# Reading a nanobody interface on acireductone dioxygenase 4

An aspartate with two lysines nearby gives this site its character: it puts a negative charge on a strand amid several leucines. The target was acireductone dioxygenase 4 from Arabidopsis thaliana, and the binder was a nanobody.

Target sequence: ALEAWFMDDSNEDQRLPHHRNPKELVSLDYLAELGVLYWKLNPENYENDSELSKIREDRGYDYMDLLDLCPEKVSNYEEKLKNFFTEHIHKDEEIRYCLAGSGYFDVRDKDDRWIRIWMQPGDLIVLPAGIYHRFTLDASNYIKLMRLFVGEPVWTPYNRPQEEHPVRKKYIHGLTYKFGETVKAH

Starting nanobody: EVQLVESGGGLVQPGGSLTLSCAASGFTISGYYMAWYRQAPGKKRELVAGVDTSGDPLYMDSVKGRFTISRDNAKNSVYLQMNSLRAEDTAVYYCAAREDDGYSEYYWGQGTLVTVSS

The predicted pose of the binder on its target:
């Protein structure tokens, strides 16, 4: 299962787990309340995976590429790591499928707390448009991702603050009414 | 100066084969995601295949099983082997390169024309 937890407040290296003491784990159900979707797939079968094909068909992800993020191969690695870790939103969903290695995707919850999601081989997540998030490698210092998109990709980050961005407003509106009504109604 | 120069395009009959080559200069492809795109007349440029820095390939459904992408870092070159060509493969084929860093934009070649007709 996908592993996720609330982060501590320490200023230690961003690539460390940052577990609270005691650990405060976050469930898939809670991530779903934030609009985060998850599938577990077989990464060795990525070229011919019928489950992946169905996800892509159902959600319209007709673009895909690979990202093989490794310090030895990336110029100005430390600067780029810092850029990935800058909190931002995108106008579109962020769809990432870990094929090898591992890393962290952090997302903000309803109370503006950081949740750290540990991506491992086989994990496919969808972060909703407008959610504040960031990325870092973990201590293994390597990840291979498949990136998916609807149509021609636009990877532009919009760094926080973005409370006036239409996509951010739409995301917040969806969170407030969808989850609030569900809990209240029944 | 970063340059990507495609070659190997031409006229070929349906069912035939061609090999496209892309020679890079001004940078070393070893840290770059390399891709082939194509653009048919009146259509948007579309991804065909890519190969990451580890040599792992990715193919769009329309070409899977017929095309093979490869890279030769020692020659600073990328290739696209196209087999079982169809009329709908007719397009200008572009080599593209980006740093494998998650946000860099592609550098583009000028393209090579592939025409598949009887």
């Amino acid at each position: 299962a996908l592993e996720a937890w609330f982060m501590d407040d320490s200023n230690e290296d961003q690539r460390l787990p940052h577990h609270r003491n005691p650990k405060e784990l976050v469930s898939l159900d809670y991530l779903a309340e934030l609009g985060v979707l998850y599938w577990k797939l077989n990464p060795e079968n990525y070229e011919n995976d019928s489950e992946l094909s169905k996800i892509r068909e159902d959600r319209g992800y007709d673009y895909m590429d690979l990202l093989d993020l490794c310090p030895e191969k990336v110029s100005n690695y430390e600067e780029k790591l810092k850029n990935f870790f800058t909190e931002h939103i995108h106008k579109d969903e962020e769809i990432r499928y870990c094929l090898a290695g591992s890393g962290y995707f952090d997302v903000r919850d309803k109370d503006d707390r950081w949740i750290r999601i540990w991506m491992q081989p086989g994990d496919l997540i969808v972060l909703p448009a407008g959610i504040y998030h960031r990325f870092t490698l973990d201590a293994s210092n390597y990840i291979k991702l498949m990136r998916l998109f609807v149509g021609e990709p636009v990877w532009t980050p919009y760094n926080r603050p973005q409370e006036e961005h239409p996509v951010r407003k739409k995301y917040i509106h969806g969170l407030t009414y969808k989850f609030g009504e569900t809990v209240k109604a029944h | 100066e970063v340059q990507l120069v495609e070659s190997g395009g031409g006229l070929v009959q349906p069912g035939g084969s061609l090999t496209l080559s892309c020679a890079a200069s001004g940078f070393t492809i070893s840290g770059y995601y390399m891709a082939w795109y194509r653009q048919a007349p009146g259509k948007k440029r579309e991804l065909v295949a890519g190969v990451d820095t580890s040599g792992d390939p990715l193919y769009m459904d329309s070409v899977k099983g017929r095309f093979t992408i490869s890279r030769d870092n020692a020659k600073n070159s990328v290739y696209l082997q196209m087999n079982s060509l169809r009329a709908e493969d007719t397009a200008v084929y572009y080599c593209a390169a980006r740093e494998d860093d998650g946000y860099s934009e592609y550098y583009w070649g000028q393209g090579t024309l592939v025409t598949v007709s009887s």

Numbering is sequential along each chain, not by an antibody scheme. All structures and outcomes came from computational prediction, and none from an experiment.

That aspartate, target Asp68, lay near the binder's CDR2 and CDR3 loops. CDR2 also reached target Tyr46 and Lys144, while CDR3 met target Asp65, Lys80 and Phe84. Each round made substitutions in the working design, the best sequence up to that point.

## The loops around target Asp68

Round 1 changed binder aspartate 52 to asparagine in CDR2 and aspartate 100 to proline in CDR3, and scored far below the start. Both removed a negative charge near target Asp68, but position 52 lost its salt bridge to target Lys144, and position 100 its hydrogen bond to the Asp68 backbone. Either loss may have outweighed the reduced repulsion.

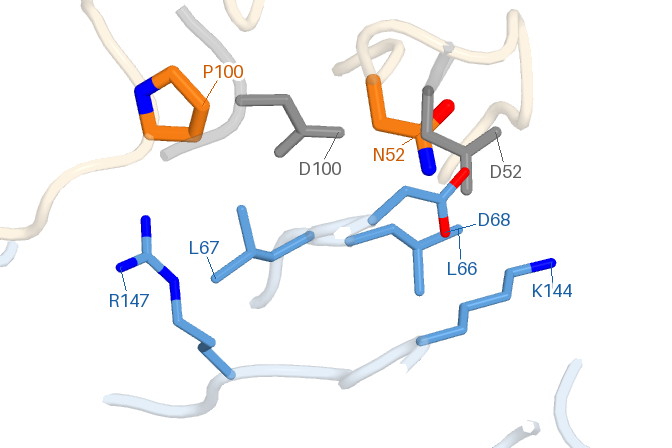
Binder aspartate 52 to asparagine and aspartate 100 to proline, with old side chains gray, new ones orange, and target residues including Asp68 and Lys144 blue. Throughout, dashed lines are the polar contacts of just the one model drawn; the text follows the consensus of the predictions, so the two can differ.

In round 2, binder glycine 102 to leucine in CDR3 left the prediction essentially unchanged. Leucine kept the backbone hydrogen bond to target Arg147 and settled against the hydrophobic Leu67, Phe84 and Phe135. Binder Asp100 lost its bond to the target backbone, perhaps offsetting that gain. The starting sequence stayed.

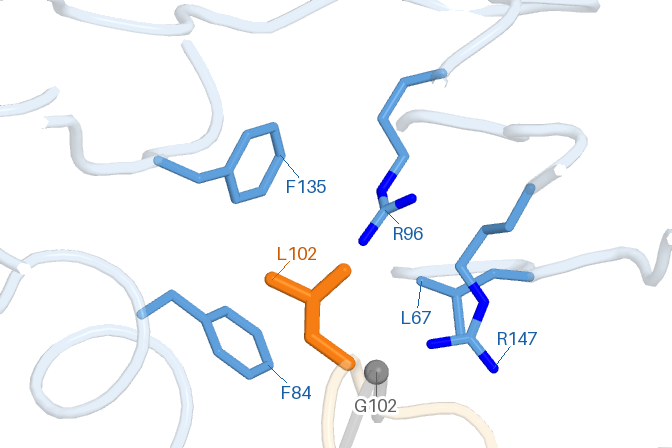
Binder glycine 102 to leucine, with target Leu67, Phe84 and Phe135.

Round 3 combined binder threonine 53 to tyrosine in CDR2 with tyrosine 106 to asparagine in CDR3, and came out far behind in the prediction. Thr53 had hydrogen-bonded to target Asp68 and Lys73, whereas Tyr106 had only grazed the target. The variant could not be placed reliably, so crowding at position 53 is only a guess.

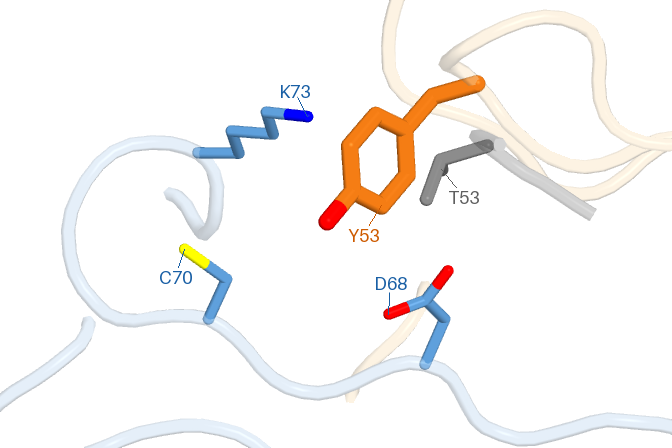
Binder threonine 53 to tyrosine, with target Asp68, Cys70 and Lys73.

Binder glutamate 99 to tyrosine, in CDR3, scored level with the start in round 4 and was not kept. The hydrogen bond to target Ser75 survived while the salt bridge to target Lys80 went, suggesting that this bridge was dispensable.

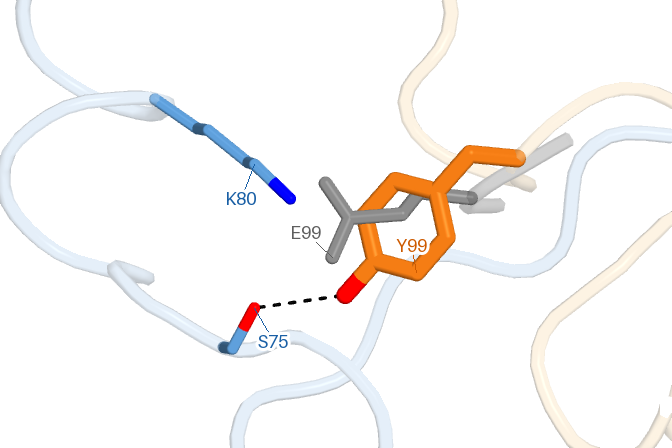
Binder glutamate 99 to tyrosine, with target Ser75 and Lys80.

Round 5 changed binder serine 54 to glycine in CDR2, with glycine 102 to leucine and tyrosine 103 to glycine in CDR3. The result was expected to be a much weaker binder. Ser54 had bonded to target Asp68 and Lys73, and Tyr103 had rested on target Lys80, Asn83 and Phe84. Two new glycines may have loosened the loops, but no dependable structure emerged to show it.

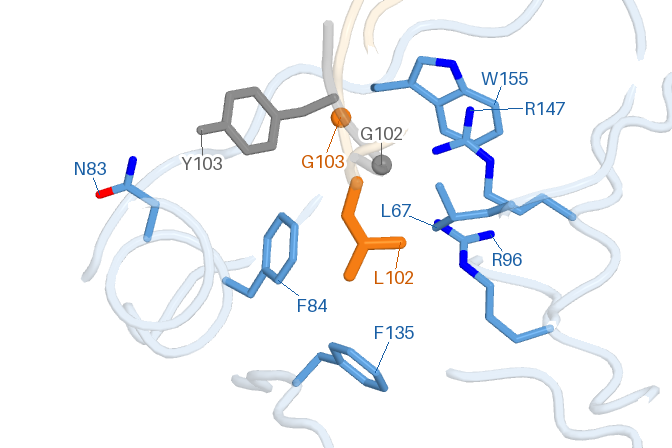
Binder glycine 102 to leucine and tyrosine 103 to glycine, with target Leu67, Asn83 and Phe84.

## CDR2 and target Lys144

Round 6 paired binder glycine 31 to glutamate in CDR1 with aspartate 56 to methionine in CDR2, and scored slightly above the start. Glu31 gained a hydrogen bond to target Ser75. Met56 traded a salt bridge with target Lys144 for packing against target Tyr46, Leu66, Leu99 and Lys144. Either could have helped, and both entered the working design.

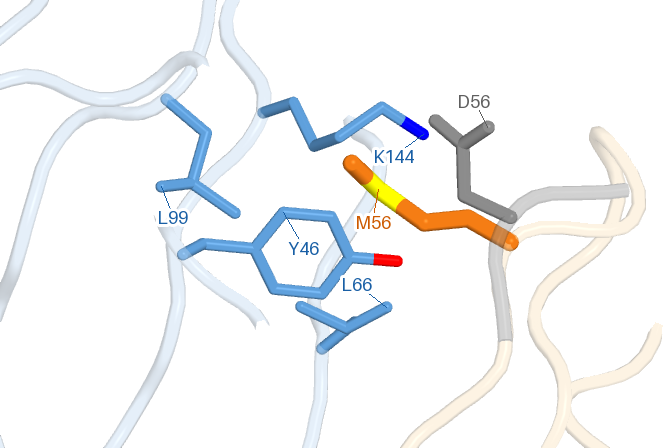
Binder aspartate 56 to methionine, with target Tyr46, Leu66, Leu99 and Lys144.

In round 7, binder glutamate 31 to glycine, methionine 56 to serine and glycine 102 to leucine together made no appreciable difference. The bond to target Ser75 vanished, Ser56 replaced packing with a hydrogen bond to target Lys144, and Leu102 found its hydrophobic patch again. Gains and losses apparently balanced, and the working design stood.

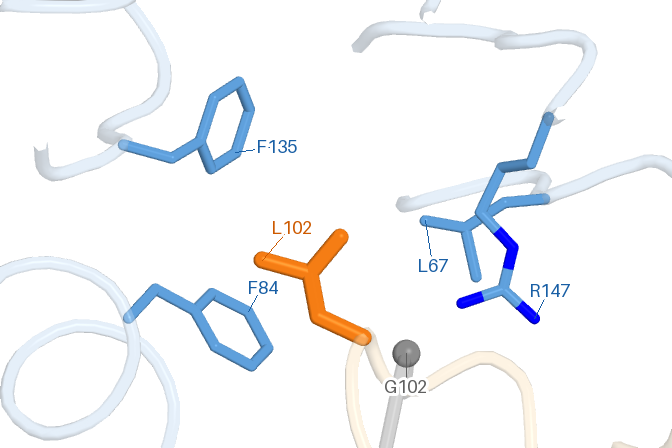
Binder glycine 102 to leucine, with target Leu67, Phe84, Phe135 and Arg147.

Binder serine 54 to tryptophan and methionine 56 to valine put round 8 far behind in the prediction. Ser54 had been hydrogen-bonded to target Lys144, which Met56 also touched. A bulky ring may not fit there, and valine has less reach than methionine, but the modelled complex was too uncertain to test either idea.

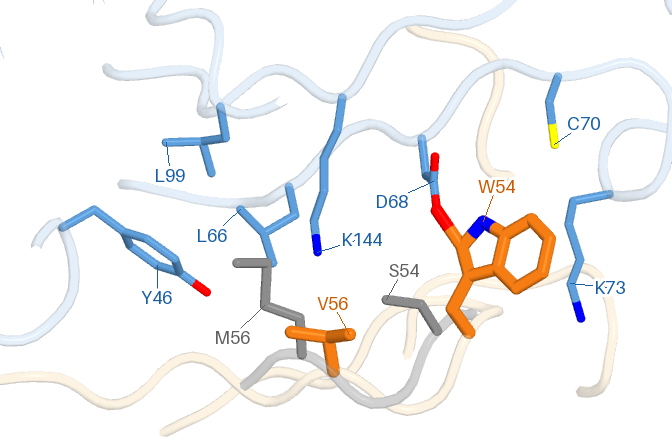
Binder serine 54 to tryptophan and methionine 56 to valine, with target Tyr46, Asp68 and Lys144.

Round 9 tried binder threonine 53 to valine, methionine 56 to serine and glycine 102 to leucine, and roughly tied with the working design. Val53 leaned on target Asp68 instead of hydrogen-bonding to it, while the other two repeated their round 7 contacts. The threonine hydroxyl therefore seemed inessential. Nothing was carried forward.

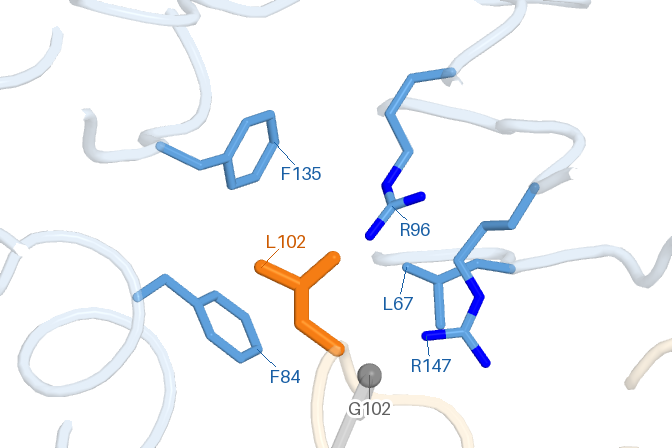
Binder glycine 102 to leucine, with target Leu67, Phe84, Arg96 and Phe135.

## CDR3 along the target strand

Round 10 changed binder glutamate 31 to glycine, aspartate 100 to asparagine and glycine 102 to leucine. It came out ahead in the prediction and became the working design. Asn100 hydrogen-bonded to the backbone of target Asp68 and Lys73, Leu102 covered its patch, and Gly31 gave up the bond to target Ser75.

In earlier reliable models, Leu102 had always come with the loss of Asp100's backbone bond. The neutral amide plausibly let the binder have both interactions, without placing a like charge beside target Asp68.

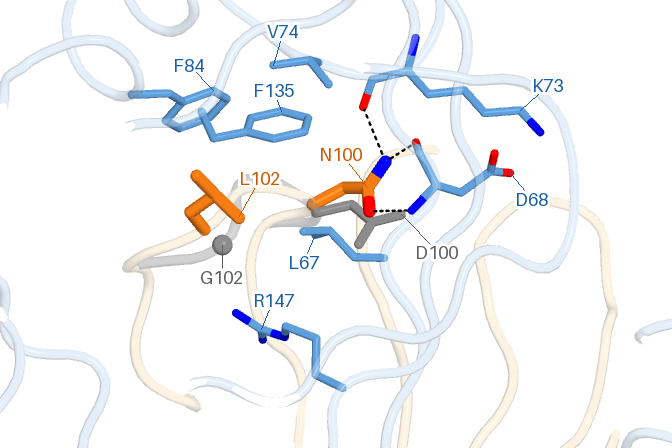
Binder aspartate 100 to asparagine and glycine 102 to leucine, with target Asp68, Lys73 and Phe84.

With binder proline 57 to phenylalanine in CDR2 and arginine 98 to lysine in CDR3, round 11 scored below the working design. Phe57 retained the backbone bond to target Tyr46, and Lys98 retained both the salt bridge to target Asp65 and the bond to the Leu66 backbone. These contacts explain little, although binder Asn100 did lose its bond to target Lys73.

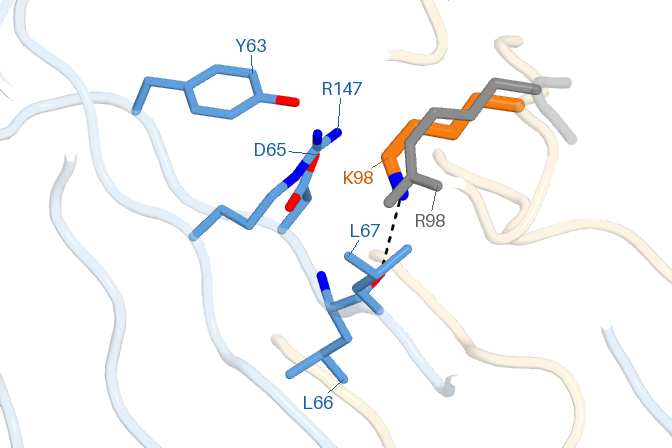
Binder arginine 98 to lysine, with target Asp65, Leu66 and Arg147.

Round 12, binder asparagine 100 to methionine, scored about the same and was not adopted. Methionine exchanged the hydrogen bonds for packing along target Leu67 and Asp68, suggesting that a flexible, uncharged side chain could serve in either way.

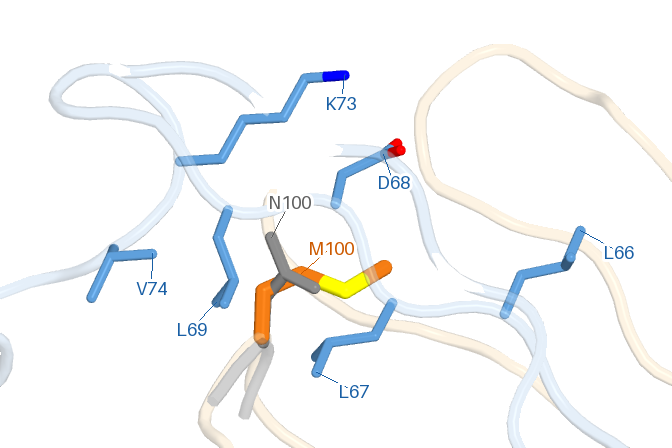
Binder asparagine 100 to methionine, with target Leu67, Asp68 and Lys73.

Round 13 made binder methionine 56 to alanine and asparagine 100 to tyrosine, giving what was expected to be a weaker binder. Tyr100 lay along target Leu66 through Asp68 and hydrogen-bonded to Asp68, but Ala56 scarcely reached the target. Binder Glu99 also lost its salt bridge. Lost packing at 56 or added bulk at 100 could have been responsible.

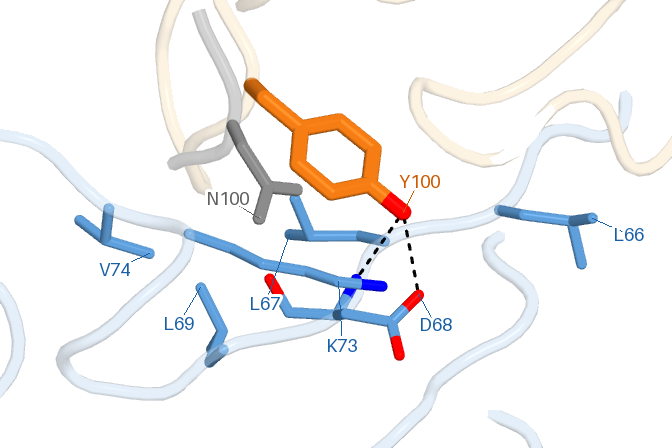
Binder asparagine 100 to tyrosine, with target Leu66, Leu67 and Asp68.

## The flanks of the strand

In round 14, binder methionine 56 to serine scored above the working design and was carried forward. Serine gave up packing on target Tyr46 and Leu66 but hydrogen-bonded to target Lys144, and binder Ser54 regained a bond to target Asp68. A small hydroxyl seemed to suit this polar network.

This sequence differed from the round 7 variant only by asparagine in place of aspartate at binder position 100. Its higher standing therefore pointed to a benefit from Asn100 in this setting.

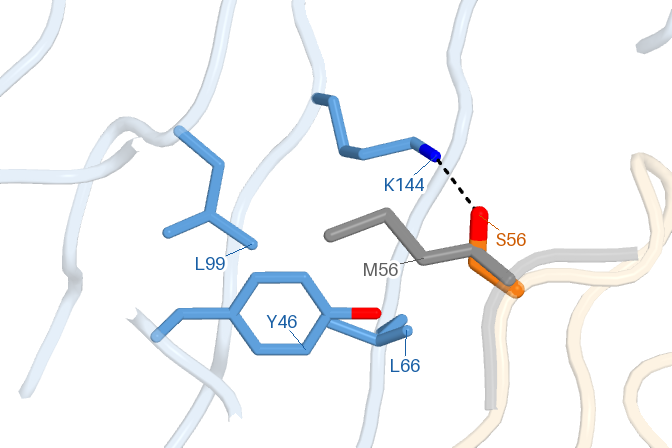
Binder methionine 56 to serine, with target Tyr46, Leu66 and Lys144.

Binder serine 56 to tyrosine with tyrosine 103 to valine left round 15 slightly behind in the prediction. Binder positions 54 and 56 both lost their hydrogen bonds to target Lys144. Val103 only brushed target Trp155 and Pro157, whereas tyrosine had rested on Phe84 and Pro157. Either substitution might explain the small cost.

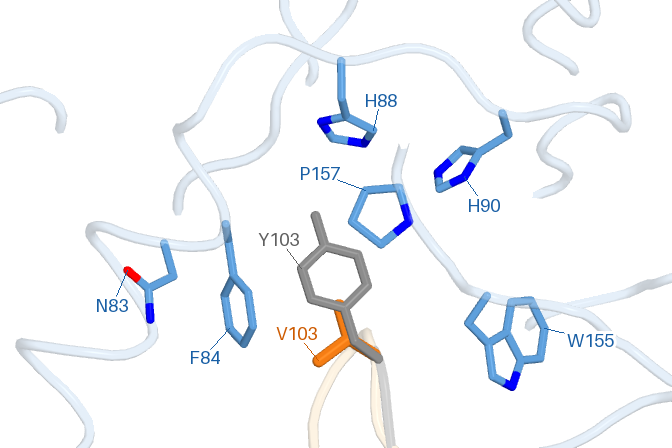
Binder tyrosine 103 to valine, with target Phe84, Trp155 and Pro157.

## Around target Asp65

Round 16 changed binder tyrosine 33 to tryptophan in CDR1 and asparagine 100 to glutamate, and scored below the working design. Trp33 covered target Asp65 and Leu66 as tyrosine had. Glu100 bonded to target Lys80 through its own backbone, but lost the Lys73 bond and returned a negative charge to the vicinity of target Asp68. Repulsion is plausible, though the larger ring may also have contributed.

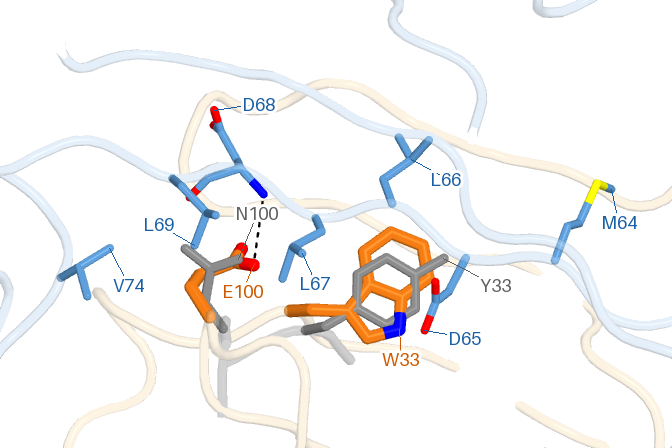
Binder tyrosine 33 to tryptophan and asparagine 100 to glutamate, with target Asp65, Leu66 and Asp68.

After binder arginine 98 to leucine in round 17, the nanobody was expected to be a far weaker binder. Leucine could form neither the salt bridge to target Asp65 nor the hydrogen bond to the Leu66 backbone. These apparently mattered much more than relief from the like charge of target Arg147.

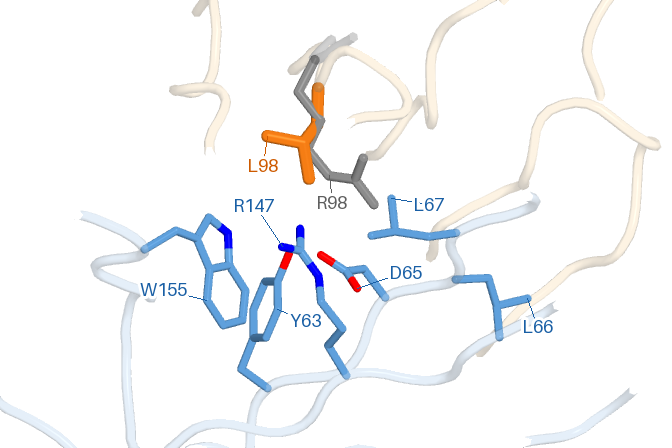
Binder arginine 98 to leucine, with target Asp65, Leu66 and Arg147.

Round 18 combined binder serine 54 to glycine, arginine 98 to lysine and tyrosine 103 to aspartate, and scored on a par with the working design, which stayed. Gly54 and Asp103 made only glancing contact, while Lys98 preserved the salt bridge to target Asp65 without the backbone bond. Positive charge thus seemed the main need at 98. The contacts do not explain why the other losses cost so little.

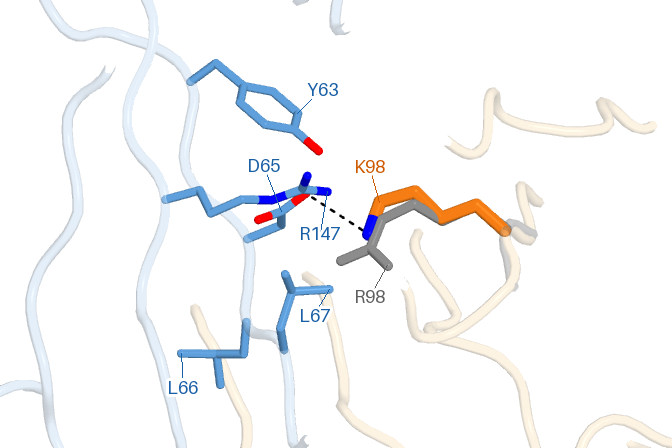
Binder arginine 98 to lysine, with target Tyr63, Asp65 and Leu66.

## The whole interface

The best design was that of round 14, which scored far above the start and had a confidently predicted interface. It carried aspartate 56 to serine, aspartate 100 to asparagine and glycine 102 to leucine.

Final nanobody: EVQLVESGGGLVQPGGSLTLSCAASGFTISGYYMAWYRQAPGKKRELVAGVDTSGSPLYMDSVKGRFTISRDNAKNSVYLQMNSLRAEDTAVYYCAARENDLYSEYYWGQGTLVTVSS

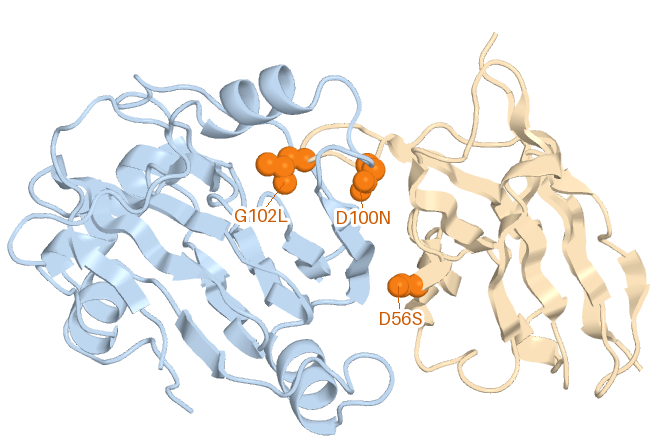
The final complex, with the target pale blue, the binder pale orange and side chains that differ from the start as orange spheres.

The predictions favored a positive side chain at binder position 98, facing target Asp65, and an uncharged asparagine or methionine at 100, beside target Asp68. With Asn100 present, they preferred serine at 56, bonded to target Lys144. Leucine at 102 covered target Leu67, Phe84 and Phe135, although it gave no gain alone. Binder positions 99 and 103 appeared more forgiving.

The clearest thing to avoid was replacing the charge at 98 with leucine. Less certainly, because the substitutions came in groups, the predictions disfavored large rings at binder positions 53, 54, 56 and 57, glutamate or proline at 100, and losing the salt bridge from binder Asp52 to target Lys144.